# Fitting a helical minibinder to a DUF1579 protein

The site on this DUF1579 domain-containing protein from Flavobacteriales posed a mixed chemical problem. Its strands and loops set hydrophobic side chains, which favor burial, beside charged groups and exposed backbone, which need water or polar partners.

Target sequence: MKKLFLFLFTAILTVTSSFGNNLSDDFEKLKSLEGKWQGTLERTDGTSDNLVLNYSLTSNGSALLEESDTGGVEMLTIFNYQNEELLSTHYCALQNKPVSVLKSNTNGEYVFITDSERSGLSKDKEAFVTSWKINLIPEDSNKIQYQYTVTGPEGVVFVAKAVLTKA

The starting binder, 76 residues long: SREEELKRELFEFLREQVRRYPELFPGVSDEEVRRFVESEAGRLLLQMFERLVERGKTFQFLVPWFNYLYRRSRRQ

Backbone model:
Amino acid sequence: MKKLFLFLFTAILTVTSSFGNNLSDDFEKLKSLEGKWQGTLERTDGTSDNLVLNYSLTSNGSALLEESDTGGVEMLTIFNYQNEELLSTHYCALQNKPVSVLKSNTNGEYVFITDSERSGLSKDKEAFVTSWKINLIPEDSNKIQYQYTVTGPEGVVFVAKAVLTKA
Amino acid sequence: SREEELKRELFEFLREQVRRYPELFPGVSDEEVRRFVESEAGRLLLQMFERLVERGKTFQFLVPWFNYLYRRSRRQ
């Protein structure tokens, strides 16, 4: 009875640990974005732009580089995994650099939330990207959903959304 | 000067957007647009505009940032 009870506690802990995110595996799966993606980015303020994303691996595969072109405005985002963190560092046309942390991956929907303190940014003072969502669609490897939220001192400035197709 | 030319071109573009998106820019006059373009508050937008001109691109991306930066400048 004691050995069976210990085995049950071990199995329960193993199962709960298996349900936790393996952020290294999350990063490896995110590398499937490699290549070029295109679509229309629509914003909640009623504006829209052509969006092109190009993903490439750099630094011997330890970083995934996103080069974005939004209506002719170029920006960079770098994804990396280190020390049990999956980070997204965005170099914004607003001339700030929000650093975001992966908070969840649910069925291929990656949610990054900006750590404003790590970024040296405050919603009370300025606008910056506060969240990113990238939805890898298991049924269609040639399509993703891409979304971000810009928040400033008066709340959400806009939400931008696109359905992107692999070029 | 090149900067004055860019400011003039940006002013013309932004006043067109005020007419095109009246819900984003209610009651915004041409003088208010000109004052914004000449101000420190408009500097970031002028920098974005310059890069877009250099690349021969459209300027639609400027609209959401004009909305944000203009509203912010009115509170100062």

Nothing was measured in a laboratory; every structure and outcome here was computed. Each design was compared with the parent sequence, meaning the best one found up to that point.

## Helix 3, helix 4 and the nearby loops

The first change, R55K, replaced an arginine in binder helix 3 that formed salt bridges with target D69 and E74 and a hydrogen bond to the target's G72 backbone. With R55K in place, predicted binding stayed about level, and the arginine was retained. Lysine kept only the E74 bridge, suggesting that the other links were dispensable in this setting.

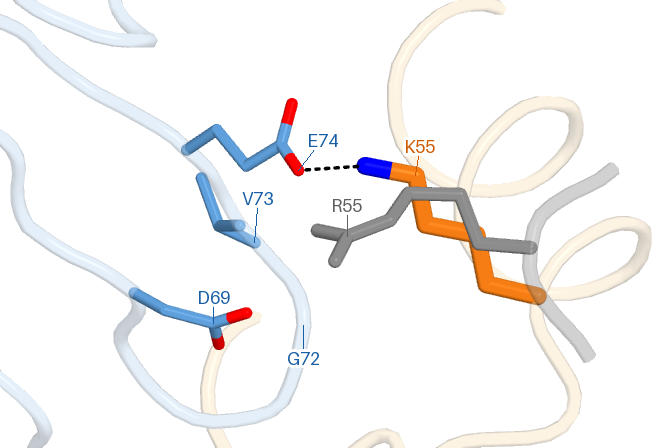
R55K near target D69, G72 and E74, with the old side chain gray, the new one orange and target residues blue. Here and below, any dashes link polar atoms that lie close in one sampled model; some don't hold up in repeat predictions, and the text doesn't count them.

K57R changed a binder loop residue resting on target G72, while Q60G removed a helix 4 side chain lying against target D49. For this variant, predicted affinity rose, and it became the parent sequence. R57 bridged to target D69 and E74, while binder R55 lost its bonds to D69 and G72. G60 made little contact, but binder T58 gained a hydrogen bond to the target's G71 backbone. Arginine's reach or glycine's flexibility could have helped.

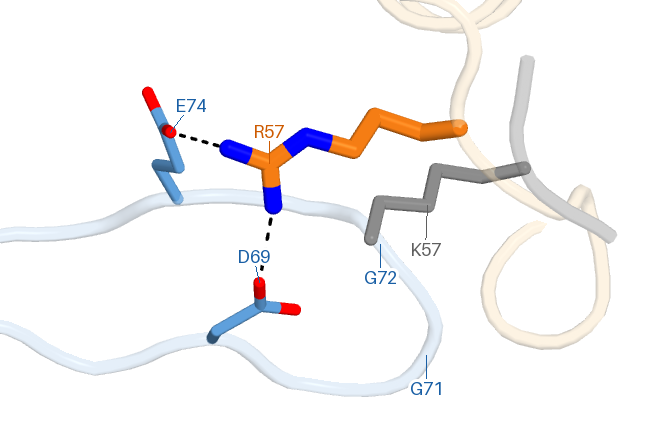
K57R beside target D69, G71, G72 and E74.

L44T and L52E replaced two helix 3 leucines, the first touching target L94 and Q95, the second target G72 and V73. When both entered the binder, predicted affinity fell sharply, and they were dropped. No reliable bound arrangement emerged. Lost hydrophobic contact or a new negative charge near the target's acids may have been responsible.

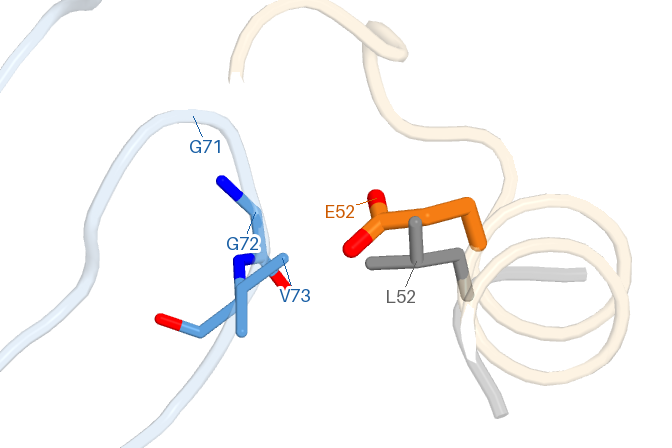
L52E with target G71, G72 and V73.

Q47R altered a helix 3 glutamine hydrogen-bonded to target Q95, and P64V a helix 4 proline seated against target R43, T47 and F158. With this pair in place, modelled binding fell steeply, so the parent sequence stood. The binder's placement was too uncertain to show which change did the harm.

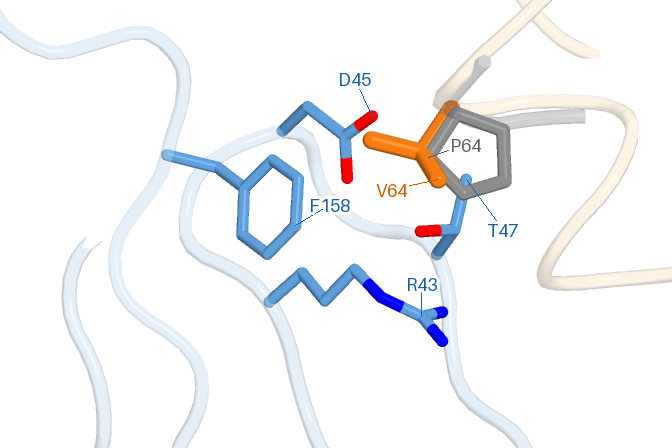
P64V among target R43, D45, T47 and F158.

L24F enlarged a binder loop residue that only grazed target D45 and T47. For this variant, computed affinity fell, and leucine stayed. The ring lay against D45, perhaps a poor exchange for the water around that carboxylate.

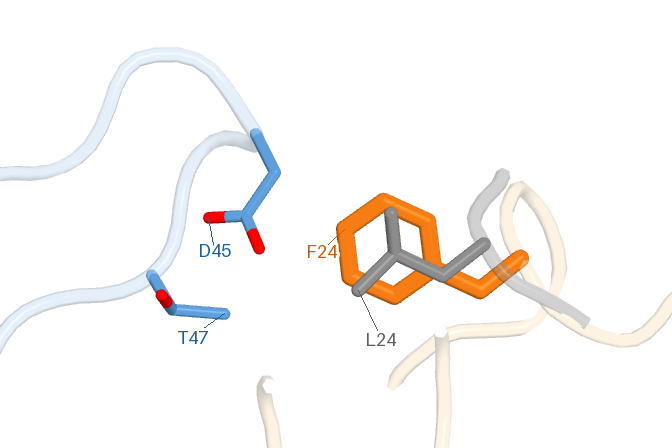
L24F next to target D45 and T47.

F59S replaced a phenylalanine in the loop before helix 4 that scarcely reached target G71. When serine went in, predicted affinity rose, and the change was carried forward. S59 hydrogen-bonded to the G71 backbone in place of binder T58. Binder G60 gained a backbone hydrogen bond to target D49 and binder F61 met target R43, although binder R57 lost its bridge to target E74. A small polar residue probably let the loop settle more closely against the target.

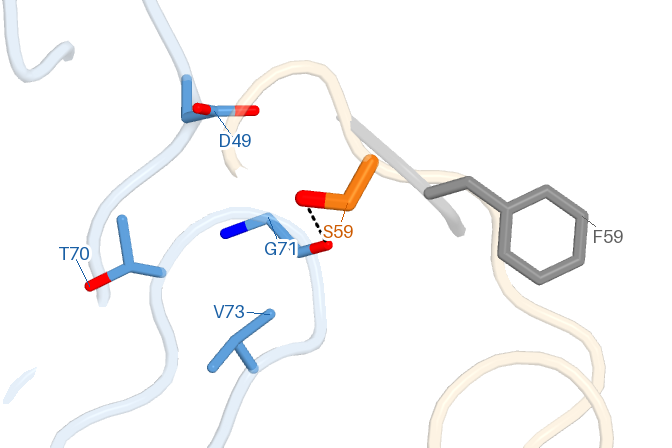
F59S with target D49, T70, G71 and V73.

## The face of helix 4 and its surroundings

Y68R replaced a helix 4 tyrosine that rested on target A127 and V157 and hydrogen-bonded to the A127 backbone. With Y68R in place, predicted binding fell far below that of the parent sequence, which was kept. The complex could not be modelled with confidence, but a flexible, charged chain plausibly suited this nonpolar patch poorly.

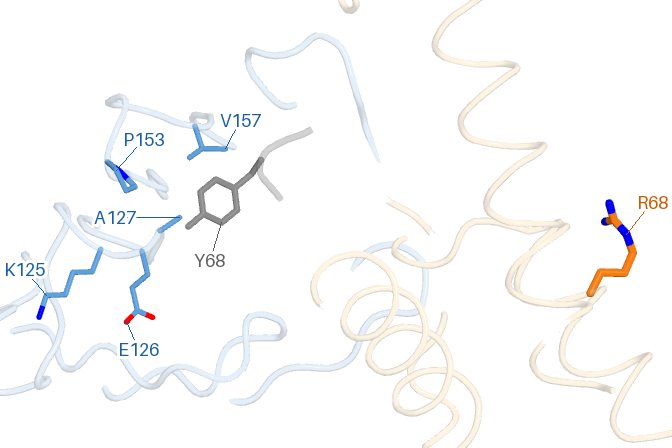
Y68R laid onto the earlier design's pose, near target K125, A127 and V157.

F61D changed a helix 4 residue whose ring nestled among target R43, T70, V73 and M75 and whose backbone bonded to target D49. For this variant, expected affinity dropped steeply, and it was discarded. Aspartate formed a salt bridge with R43 but sat near the like charge of D49, and binder S59 and G60 lost their hydrogen bonds to target G71 and D49. One ion pair apparently could not repay the repulsion and lost packing.

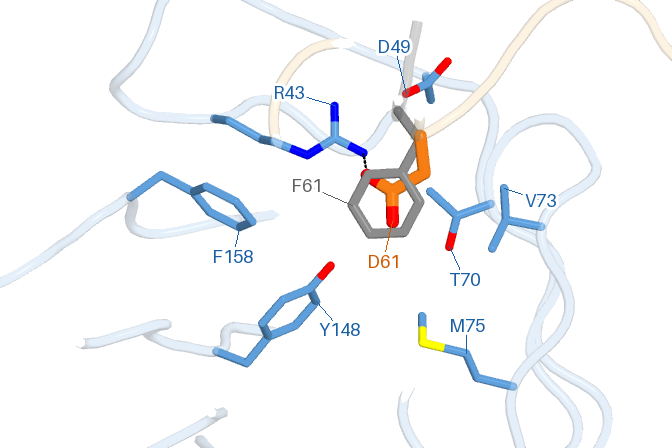
F61D among target R43, D49, T70, V73 and M75.

The next design combined Y21W, R55M and R75P. In the parent sequence, loop residue Y21 touched target T47, R55 again engaged target D69, G72 and E74, and R75, in the tail, touched target P153 and bridged to E154. When all three went in, predicted affinity fell, and none was kept. W21 added contact with target G46, but M55 only brushed G72 and P75 had no lasting partner. The lost salt bridges were a likely cause, though no change was tested alone.

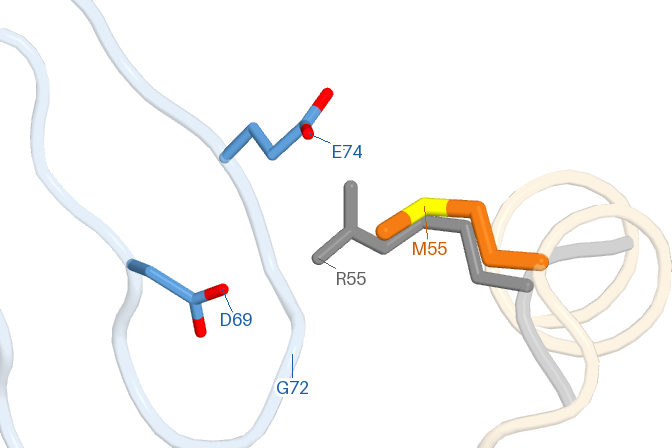
R55M beside target D69, G72 and E74.

M48F, R57K and R72Q also came together. Binder M48, in helix 3, lay on target A93 and L94; R57 paired with target D69; and R72, in helix 4, skimmed target K125 and E126. With these in place, computed binding fell sharply, and the set was dropped. K57 kept the bridge and Q72 stayed peripheral. F48 touched target V73 and A93, but both it and binder L44 lost target L94, so the rigid ring may have disturbed the packing there.

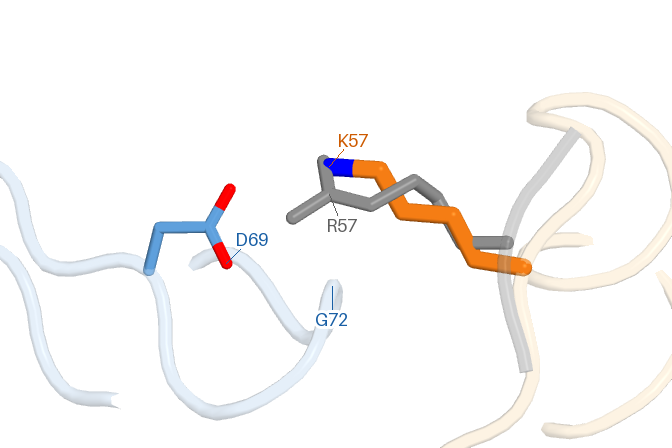
R57K with target D69 and G72.

Y68M exchanged the tyrosine on target A127 and V157 for a flexible hydrophobic residue. For this variant, predicted affinity fell steeply, and tyrosine stayed. Methionine touched both residues and target L94, but the hydrogen bond to the A127 backbone disappeared, as did binder F61's contact with target T70. Hydrophobic contact alone seemed insufficient without tyrosine's ring and hydroxyl.

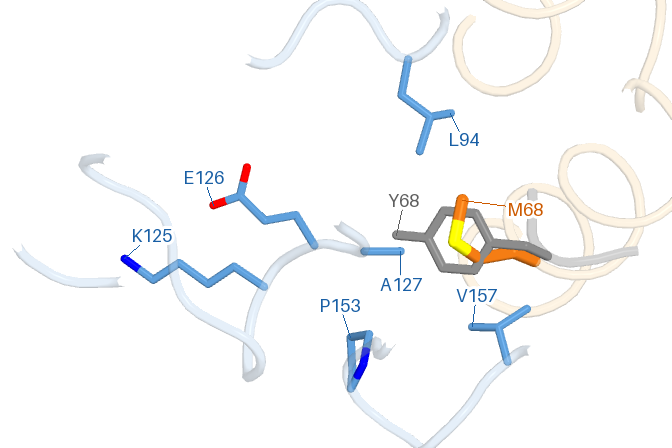
Y68M near target L94, A127 and V157.

R57H, F61V and Y68N altered, respectively, the binder's partners for target D69, the target patch around V73, and target A127. When these were introduced, modelled affinity dropped greatly, leaving the parent sequence in place. H57 lacked the salt bridge, V61 touched target R43 and F158 but lost T70, V73 and M75, and N68 retained only target V157. The shorter side chains probably left too much of the site unfilled, though their effects could not be separated.

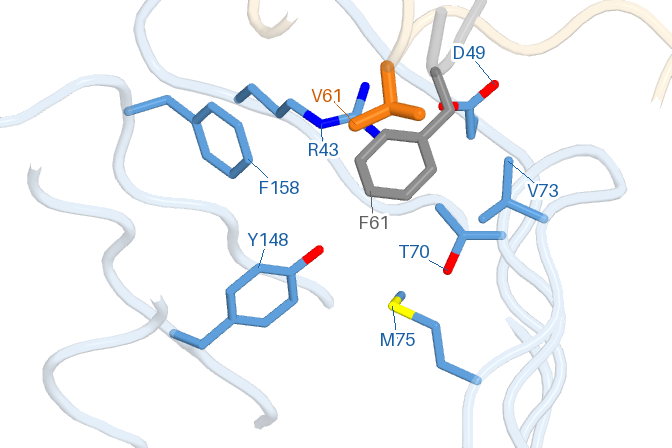
F61V among target R43, T70, V73, M75 and F158.

## Helix 3 and the rim of the interface

R55K was tried again, now in a parent sequence carrying R57, S59 and G60, where R55 contacted target D69, G72 and E74. With lysine in place, predicted binding rose, and the change was kept. K55 held the E74 bridge and the G72 backbone bond while giving up D69. Because binder R57 already paired with D69, lysine may have eased crowding between two arginines, which would explain why the same change had been neutral earlier.

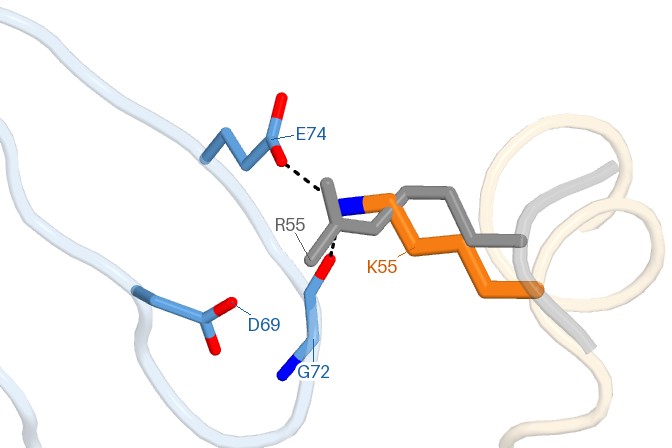
R55K with target D69, G72 and E74.

S29T, in a binder loop, and E32A, in helix 2, changed residues with no persistent target contact. They came with R72E, at the arginine skimming target K125 and E126. For this variant, computed affinity rose, and it became the parent sequence. T29 and A32 remained out of steady contact, E72 only grazed target K125 and P153, and binder S59 lost its bond to target G71. The contacts did not explain the gain.

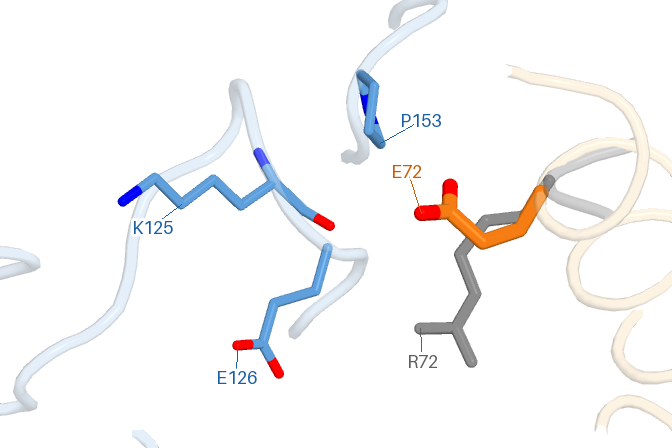
R72E near target K125, E126 and P153.

L44H replaced the helix 3 leucine lying against target L94 and Q95. When histidine went in, predicted affinity fell, and leucine was retained. H44 hydrogen-bonded to Q95, but neither it nor binder Y68 still rested on L94. The polar bond apparently did not compensate for the lost hydrophobic cover.

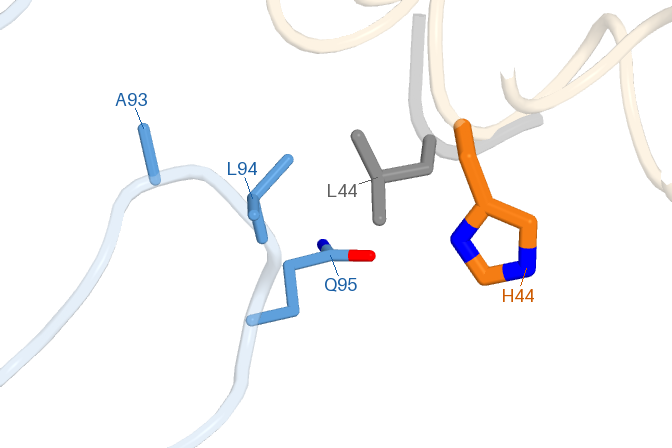
L44H beside target A93, L94 and Q95.

## The interface as a whole

The best design carried S29T, E32A, R55K, K57R, F59S, Q60G and R72E. Its interface was confidently modelled, and its predicted binding was far better than that of the starting binder.

Final sequence: SREEELKRELFEFLREQVRRYPELFPGVTDEAVRRFVESEAGRLLLQMFERLVEKGRTSGFLVPWFNYLYRESRRQ

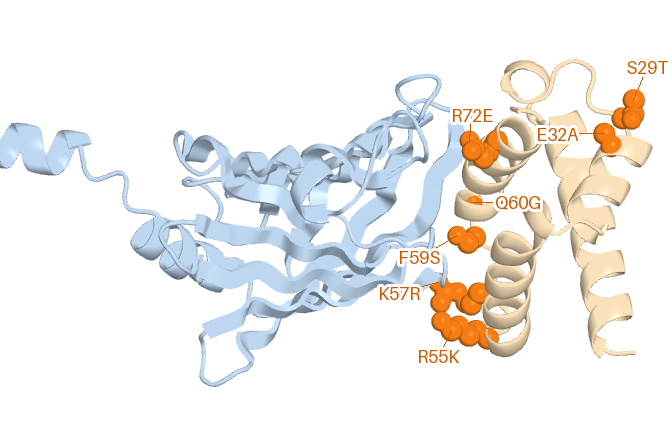
The whole final complex, with the target pale blue, the binder pale orange and side chains that differ from the start as orange spheres.

The predictions favored two aromatic anchors on binder helix 4: F61 against target R43, T70, V73 and M75, and Y68 both covering target A127 and bonding to its backbone. Nonpolar L44, M48, L52 and P64 supported them, although only position 44 was tested alone. Binder W65 lay on target L94, V150 and F158 but was never varied.

Around this core, the predictions preferred a positive partner for each of two target acids, binder K55 for E74 and binder R57 for D69, followed by small residues at binder positions 59 and 60. In the final model, S59 bonded to the target's T70 backbone and the G60 backbone to target D49. The predictions disfavored replacing either anchor, uncovering target L94, putting an acid at binder position 61, or placing phenylalanine at binder loop positions 24 and 59.